# Shaping an antibody Fv against a bacterial PIN domain protein

Our target was a bacterial PIN domain-containing protein. The site lay mostly across its helices and the adjoining loops, where hydrophobic side chains sat among polar and charged ones. Every structure and outcome here came from computer prediction, and none was measured at the bench.

The target sequence: MYLLDTDHISILDRGGQQAQQLLKKLAAITSSEVATTIITYEEQMRGWLSYIAKTSSIETQVVAYRRLEKHLANYRTIPIVGFDEKAGQVFQELRVTYPRLGSMDLKIAAISMVNQAILLTRNLSDFGQIAGLRAEDWTITGN

The starting antibody Fv: VH: QVQLVQSGAEVKKPGASVKVSCKAFGYISLFELFHWVRQAPGQGLEWVGWILIEHDVTNYAQKFQGRVTMTRDTSISTAYMELSRLRSDDTAVYYCARSYNFKKRGLIWGQGTMVTVSS VL: DIQMTQSPSSVSASVGDRVTIACRASESIRNRLNWYQQRPGKAPQLLIYAASRLKSGVPSRFSGSGSGTDFTLTINSLQPEDFATYYCQQGQKDPLTFGGGTKLEIK

The two are predicted to dock like this:
């Protein structure tokens, strides 16, 4: 199983050459199911709610809600892996071992580990510290 | 129930091009691939390539590279395959087929389109 | 490319018989093997995916087994509608490749 982190999902949402390169790698190389986590969905939702709250004109609100509708449509098509009791137990252990890492990152790591997944993320500096977590950055061109 | 409906049979001369359509009914996932597979009369199945409709990403079998172009129209949920410089050995039934989450759950096939190349 | 070798190329059987069809990949494809039934003049229909998972609506007399390189389709108690050509197909990597087919004929 490959799990897309927020940065990989954001590339697909923006489209263009980076999205095409990432999708080509996912389609040609992967022999496993591709999904994202409920934590990634939460992170993106928090970003959109914050953006909407900052809009001041009807015109900017219309654009912001249109983008939220598109975000909802994308998540209707992407499989989502939940945060269950097993992931909760692993998260508690990770929080003790890695107290300086963010709680959402540790929840994503926990979900990845209980599902024996490869996490796709640009944040290898944080996720690479976690023993037993497999993480890769598929956004790097030419490598 | 997802249905794939293809365009009608075509008769072409050598050197011409053909464009076959495949309309999908129902919702199309971001990770769904639309494959094209052909079957010459009395022969087995040969994969031509796939297109990922939402981002216009393609991958073609080496045999067809340079002669095949796969496109889409997302407003009508339709994939297209165009094969150029037709030869008599391109005579086949051309199937479109979809797979979920890239290649995970096998192919769901359209009804096929007979393409006959004869002088 | 992954070559798929299917055997036998044809088999004659009677209604009620048990039939086994073999499929071998030139390299490991894990469980990424699918089986299709093709009736004359019709499109292929998915029977089994992930080597052993029965597609919804397919009768339980069909079963699949195997992993790695060696796979088997079994049809228990053949029915008249089962006389068709059967194909295996690997979904491990591009290009997708098919077995040569097994024609199941009425004895």
């Amino acid at each position: 199983m490959y799990l897309l982190d927020t940065d990989h999902i954001s590339i697909l949402d923006r489209g263009g050459q980076q999205a095409q390169q990432l999708l080509k790698k996912l389609a040609a190389i992967t022999s496993s199911e591709v999904a994202t986590t409920i934590i990634t969905y939460e992170e993106q939702m928090r970003g959109w709610l914050s953006y909407i709250a900052k809009t001041s004109s009807i015109e900017t609100q219309v654009v912001a809600y249109r983008r939220l509708e598109k975000h909802l449509a994308n998540y209707r098509t992407i499989p989502i892996v939940g945060f269950d009791e097993k992931a909760g137990q692993v998260f508690q252990e990770l929080r003790v071992t890695y107290p300086r890492l963010g709680s959402m990152d540790l929840k994503i790591a926990a979900i990845s580990m209980v599902n024996q997944a490869i996490l796709l993320t640009r944040n290898l500096s944080d996720f690479g510290q976690i023993a037993g977590l497999r993480a890769e950055d598929w956004t790097i061109t030419g490598n | 129930q997802v249905q794939l409906v293809q365009s009608g049979a075509e008769v072409k001369k050598p050197g011409a091009s053909v464009k076959v359509s495949c309309k999908a009914f129902g919702y199309i996932s971001l990770f769904e691939l639309f494959h094209w597979v052909r079957q010459a009369p009395g022969q087995g199945l040969e994969w031509v390539g796939w297109i990922l409709i939402e981002h216009d990403v393609t991958n073609y079998a080496q045999k067809f590279q340079g002669r095949v172009t796969m496109t889409r129209d997302t407003s009508i949920s339709t994939a297209y395959m165009e094969l150029s410089r037709l030869r008599s050995d391109d005579t086949a039934v051309y199937y479109c087929a979809r797979s979920y989450n890239f290649k995970k759950r096998g192919l769901i096939w359209g009804q096929g389109t007979m393409v006959t190349v004869s002088s | 490319d992954i070559q798929m070798t299917q055997s036998p190329s044809s088999v004659s059987a009677s209604v009620g018989d048990r039939v086994t069809i073999a499929c071998r990949a030139s390299e490991s494809i894990r469980n990424r093997l699918n089986w299709y039934q093709q009736r004359p003049g019709k499109a292929p229909q998915l029977l089994i995916y992930a080597a052993s998972r029965l597609k919804s609506g397919v009768p339980s007399r069909f079963s699949g087994s195997g992993s790695g390189t060696d796979f088997t389709l079994t049809i228990n108690s053949l029915q008249p509608e089962d006389f068709a050509t059967y194909y295996c197909q690997q979904g491990q990597k591009d290009p997708l490749t098919f077995g040569g087919g097994t024609k199941l004929e009425i004895k």

Binder residues carry VH or VL, and all others belong to the target. Numbering runs sequentially along each chain. Each round was compared with the best design so far, which we will call the reference.

## Round 1: VH F31K/VL D94W

We began in CDR-H1, where VH F31 nestled among L4, L12, L23, V34 and I78. It became lysine, while VL D94, which had no lasting contact, became tryptophan. Computed binding fell sharply. No reliable pose emerged. Burying a charge in that hydrophobic patch was probably costly, though neither replacement was tested alone.

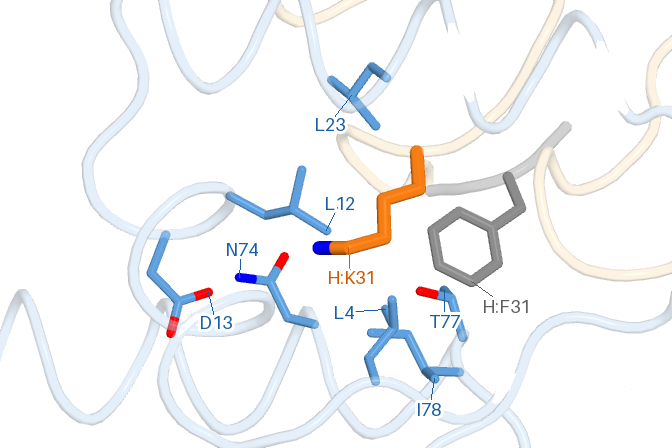
VH F31K, with the old side chain gray, the new one orange, and target residues including L4, L12 and I78 blue. Throughout, dashed lines are the polar contacts of just the one model drawn; the text counts only contacts that most of the models share.

## Round 2: VH F102L/K104N

In CDR-H3, VH F102 lay against L23, L26, A27 and V34, and VH K104 against E33. With leucine and asparagine in their places, the design ranked far worse. It could not be placed with confidence, so no contacts showed which loss mattered.

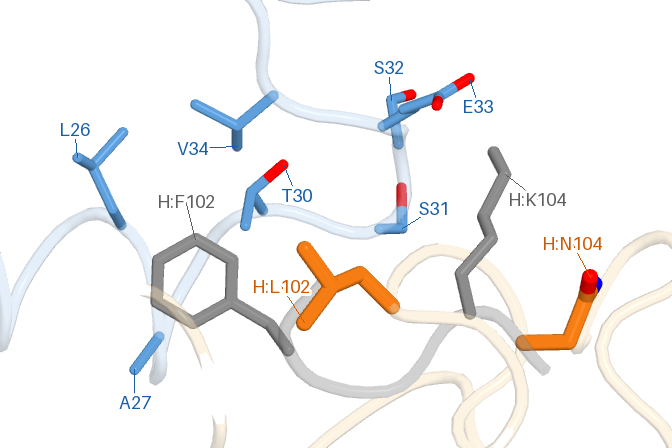
VH F102L/K104N superposed on the earlier pose, near L26, A27, E33 and V34.

## Round 3: VH F31L/H55W

Leucine now replaced VH F31 in its hydrophobic patch. Tryptophan replaced VH H55 in CDR-H2, which touched L23 and hydrogen-bonded through its backbone to Q20. The predicted effect was negative, and the pose was uncertain. An underfilled patch or a crowded tryptophan could have been responsible.

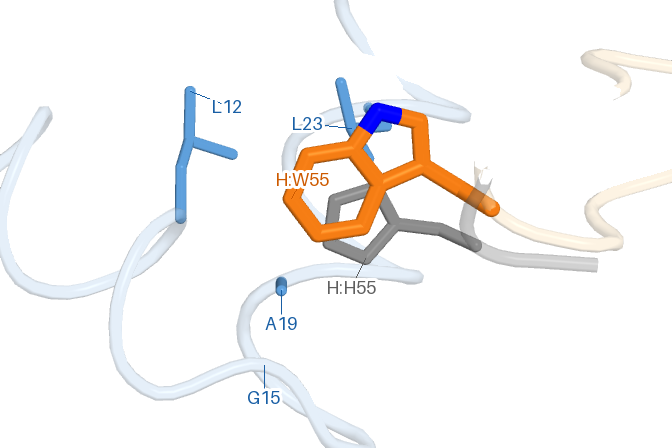
VH H55W beside L12, G15, A19 and L23.

## Round 4: VH F102V/K103I

Here valine replaced VH F102, removing its ring from L23, L26, A27 and V34, and isoleucine replaced VH K103, which only grazed A27. This pair came out far behind in the prediction, with no dependable pose. Valine may have been too short, but its effect was not isolated.

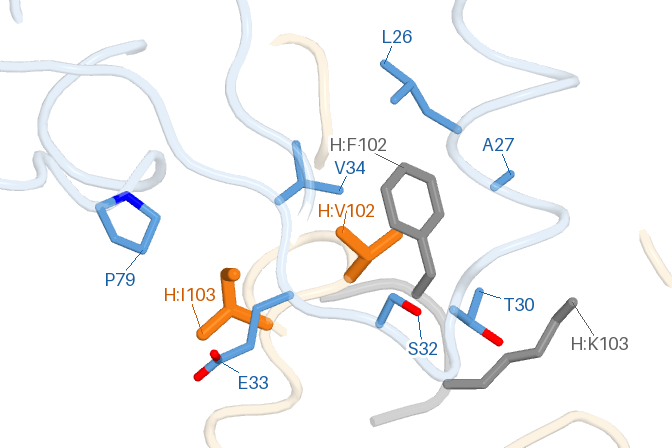
VH F102V/K103I with L26, A27, V34 and P79.

## Round 5: VH H55M

Next, methionine alone replaced VH H55, the neighbor of Q20 and L23. Computed binding stayed about level, and the starting design remained the reference.

Methionine kept the backbone hydrogen bond and spread across G15, A19, Q20 and L23. Elsewhere, VH Y27 bonded to E69, VH K104 bonded to the I29 backbone, and VH F31 traded L23 for N74. Notice that a longer contact list did not mean a better rank.

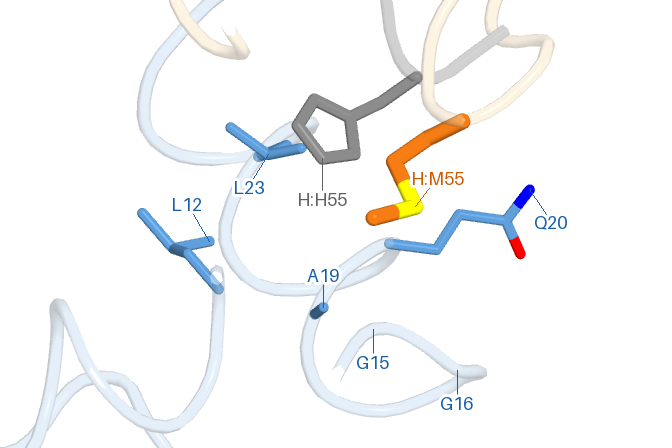
VH H55M among G15, A19, Q20 and L23.

## Round 6: VH V57Y/VL Q92H

VH V57, resting on Q20 and K24, became tyrosine, and VL Q92, brushing T30 and S31, became histidine. Together they were expected to hurt a great deal. No clear pose remained to inspect, although tyrosine may have been too bulky for the valine's place.

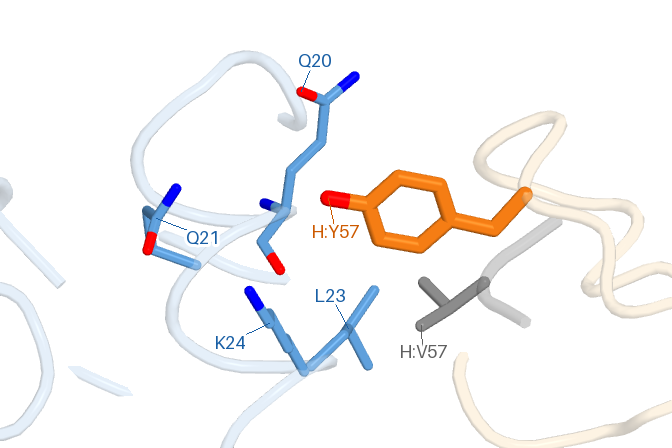
VH V57Y near Q20, Q21, L23 and K24.

## Round 7: VH N101L

VH N101 in CDR-H3 hydrogen-bonded to E33 and the V34 backbone. What happened with leucine, whose side chain could do neither? The design ranked far better and became the reference.

Leucine settled against A27, and the whole pose shifted. VH L30 gained K70, VH F31 exchanged L23 for N74, and VH F102 exchanged A27 for I78. The asparagine's bonds may barely have repaid the cost of shedding water, whereas leucine plausibly allowed a better hydrophobic fit.

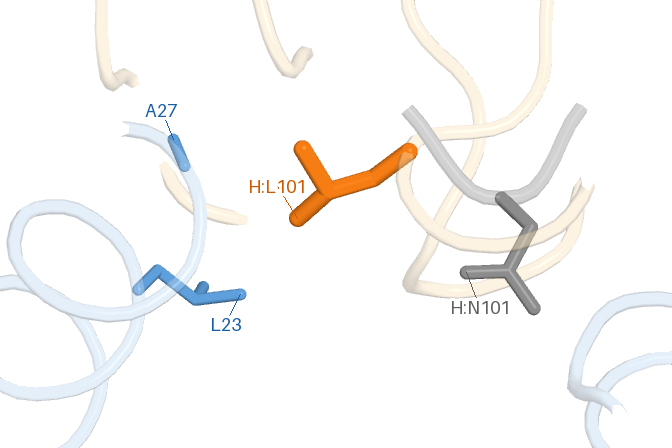
VH N101L near L23 and A27, with the two binders superposed.

## Round 8: VH Y27R

In this pose, VH Y27 of CDR-H1 leaned on E69 and A73. Changing it to arginine left the prediction essentially unchanged. Arginine kept only the contact with A73, suggesting that the ring's contact with E69 contributed little.

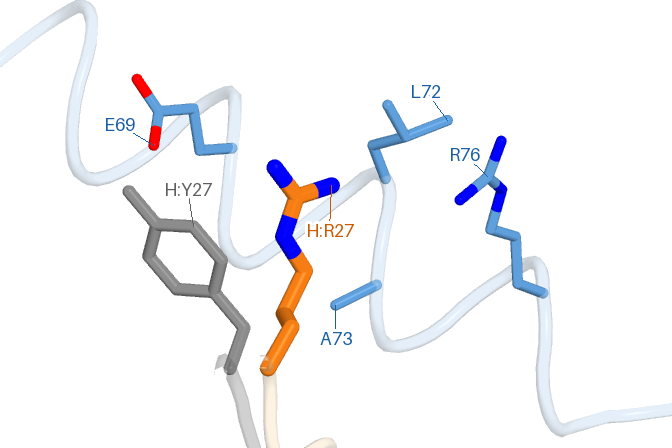
VH Y27R beside E69, L72, A73 and R76.

## Round 9: VH V57Q

VH V57 still sat against Q20 and K24 when glutamine took its place. Computed binding went down. Glutamine merely skimmed Q20, L23 and K24, while VH L30 lost K70 and VH W50 lost A27. Compact valine probably fitted the carbon stretches of Q20 and K24 better than a longer, polar side chain did.

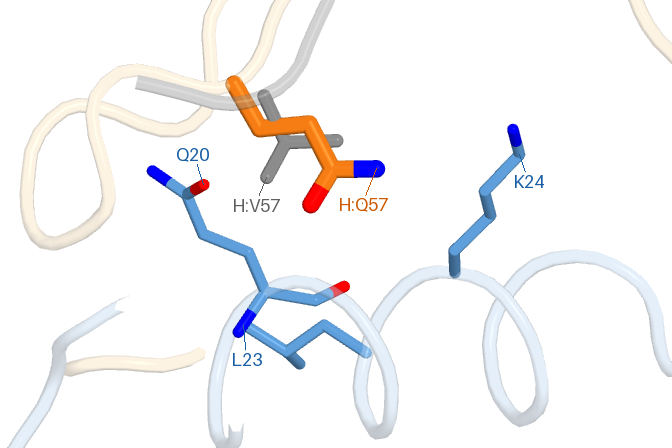
VH V57Q with Q20, L23 and K24.

## Round 10: VH F102L

Leucine was now tried by itself in place of VH F102, which touched L26, V34 and I78. The variant ranked about the same and was not kept.

Leucine reached V34, I78 and P79, while VH L30 lost K70 and VH F31 lost N74. Apparently this pose did not need an aromatic ring here. The drop in round 2 could therefore have reflected VH K104N, the earlier pose, or both.

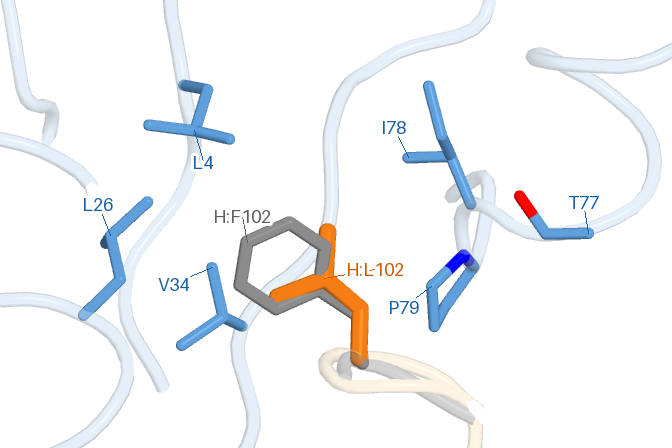
VH F102L among L26, V34, I78 and P79.

## Round 11: VH L30I/L52N

VH L30 touched D13, K70 and N74, with a backbone hydrogen bond to N74, and VH L52 touched L23. They became isoleucine and asparagine. The pair came out ahead in the prediction, and both entered the reference.

Isoleucine swapped K70 for L12 and kept the rest, while asparagine stayed on L23. VH V57 and VH L101 also reached L23. Better coverage of L12 and L23 was a plausible explanation, but the credit could not be divided between the replacements.

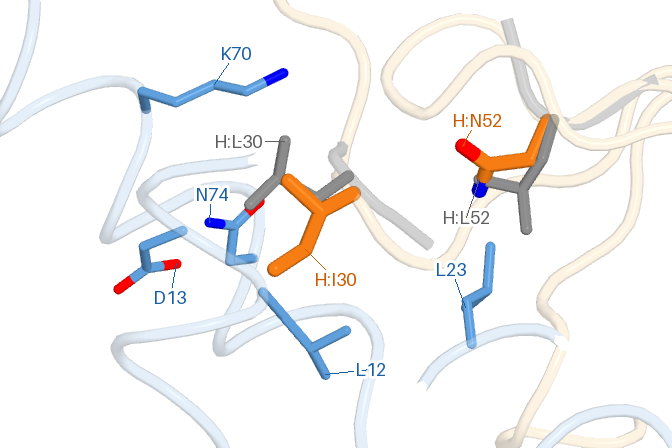
VH L30I/L52N with L12, D13, L23, K70 and N74.

## Round 12: VH H55I

By now VH H55 touched L12 and L23, hydrogen-bonded to the L12 backbone, and used its own backbone to bond to Q20. Isoleucine was put in its place. The predicted effect was positive, and this became the reference.

Isoleucine gave up the bond to L12, kept the one to Q20, and covered L12, A19, Q20 and L23. The VH D56 backbone also bonded to Q20, VH S29 gained A73 and VH F31 gained L4, though VH L101 lost L23. Since methionine had been neutral, albeit in an earlier design, branched shape may have mattered alongside hydrophobicity.

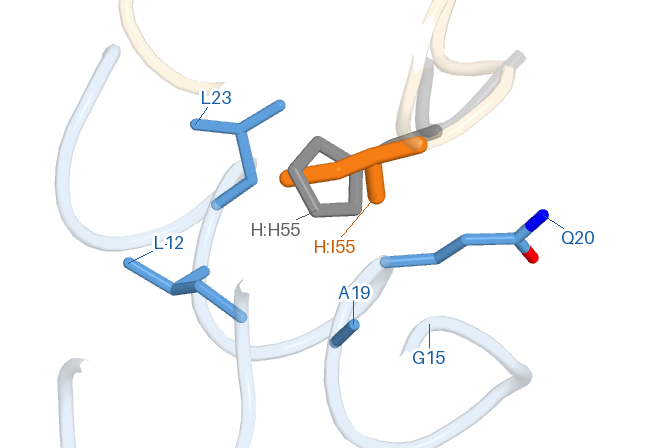
VH H55I among L12, A19, Q20 and L23.

## Round 13: VH I55V/V57W

VH I55, spanning L12, A19, Q20 and L23, was trimmed to valine, while VH V57, on Q20, L23 and K24, grew to tryptophan. The combination ranked worse.

Valine held only Q20, and tryptophan lay across L23, K24 and A27. VH I30, VH L101 and VH F102 gained L23, but VH S29 lost A73, and VH I30 lost D13 and its bond to N74. Redistributing the bulk may have uncovered hydrophobic surface and unsettled CDR-H1, though either replacement could have been to blame.

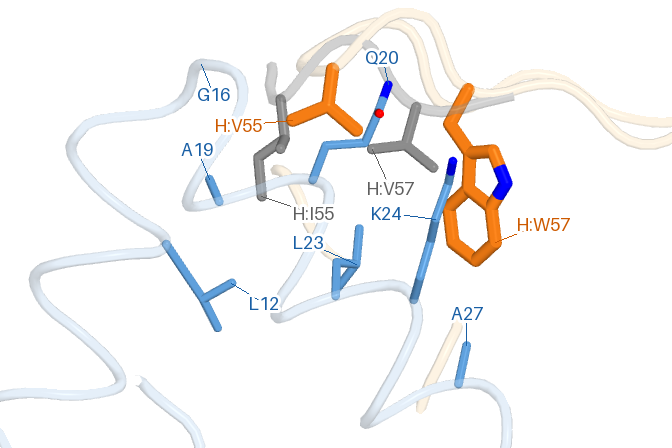
VH I55V/V57W near L12, Q20, L23, K24 and A27.

## Round 14: VL R32Y

Over in CDR-L1, VL R32 formed a salt bridge with E33. Replacing it with tyrosine made little difference to computed binding, so the reference stood. Tyrosine hardly reached E33. The bridge seemed dispensable, as can happen where water competes for the charges.

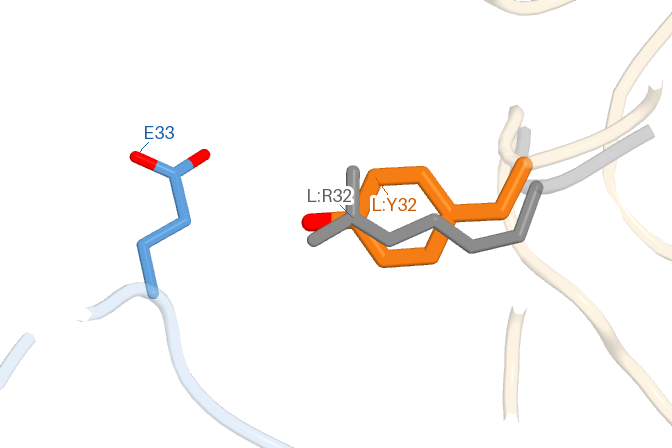
VL R32Y beside E33.

## Round 15: VH Y27R

Arginine was tried again at VH Y27, which now hydrogen-bonded to E69 and rested against E69 and K70. The prediction came out about even, and tyrosine stayed. Arginine made a salt bridge with E69 but approached the positive R66, so attraction and repulsion may have cancelled.

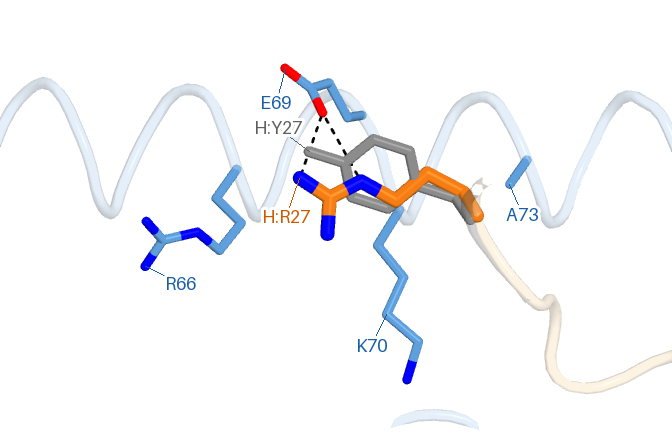
VH Y27R with R66, E69, K70 and A73.

## Round 16: VH I28E/K103I

VH I28, in glancing contact with K70, became glutamate. VH K103, which lay along T77, I78 and P79 and hydrogen-bonded to the R76 backbone, became isoleucine. The predicted effect was neutral, and neither was carried forward.

Glutamate only brushed K70 and A73. Isoleucine kept the lysine's packing without its hydrogen bond, and VH F31 lost L4 and T77. The lysine's carbon chain probably mattered more than its charged tip.

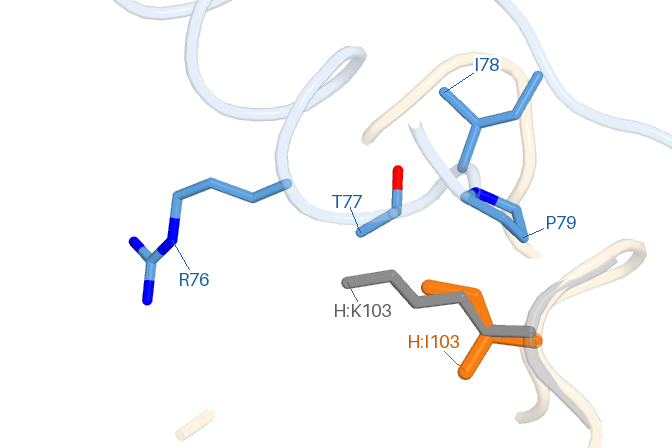
VH K103I along R76, T77, I78 and P79.

## Round 17: VH K103L/VL R32A

Leucine replaced VH K103 on the stretch from R76 to P79, and alanine replaced VL R32, the partner of E33. Computed binding held roughly steady, leaving the reference in place. Leucine retained T77, I78 and P79, alanine made no consistent contact, and VH F31 lost L4. Once again, neither polar interaction appeared essential.

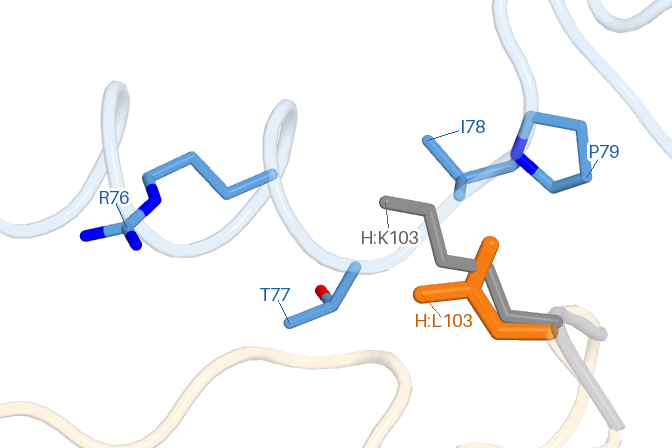
VH K103L beside R76, T77, I78 and P79.

## The final design: VH L30I/L52N/H55I/N101L

The best design overall was the reference from round 12. It ranked far better than the start and had a confidently predicted interface, with VL unchanged.

Its sequence: VH: QVQLVQSGAEVKKPGASVKVSCKAFGYISIFELFHWVRQAPGQGLEWVGWINIEIDVTNYAQKFQGRVTMTRDTSISTAYMELSRLRSDDTAVYYCARSYLFKKRGLIWGQGTMVTVSS VL: DIQMTQSPSSVSASVGDRVTIACRASESIRNRLNWYQQRPGKAPQLLIYAASRLKSGVPSRFSGSGSGTDFTLTINSLQPEDFATYYCQQGQKDPLTFGGGTKLEIK

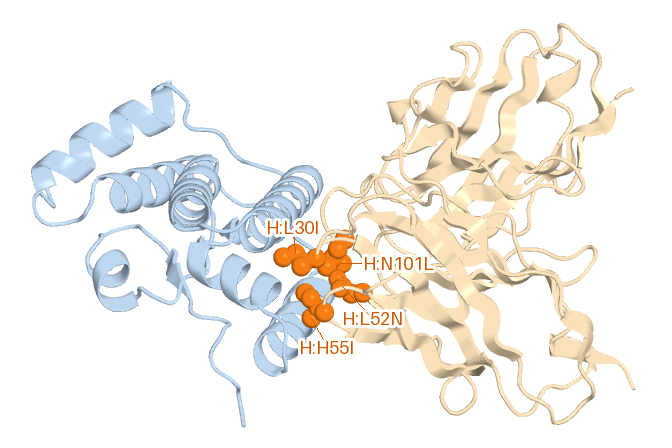
The whole final complex, with the target pale blue, the binder pale orange, and the side chains of VH L30I/L52N/H55I/N101L as orange spheres.

So what did this target want from a binder? The predictions favored well-fitted hydrophobic side chains from all three VH loops. The clearest case was leucine at VH 101, against A27, followed by isoleucine at VH 55, across L12, A19, Q20 and L23. Compact valine suited VH 57, and VH I30 and VH N52 were favored as a pair. Phenylalanine at VH 31 covered L4, L12 and I78, while VH 102 accepted phenylalanine or leucine against V34 and I78 once the pose had shifted.

The predictions were more permissive around this core. VH 27 took tyrosine or arginine, VH 103 took lysine, isoleucine or leucine, and VL 32 could give up its salt bridge.

They argued against asparagine at VH 101 and glutamine at VH 57. With less certainty, because these came in pairs, they also disfavored lysine or leucine at VH 31, tryptophan or valine at VH 55, aromatic rings at VH 57, and valine at VH 102. Overall, they favored matching the shape of the hydrophobic surface over collecting hydrogen bonds and salt bridges.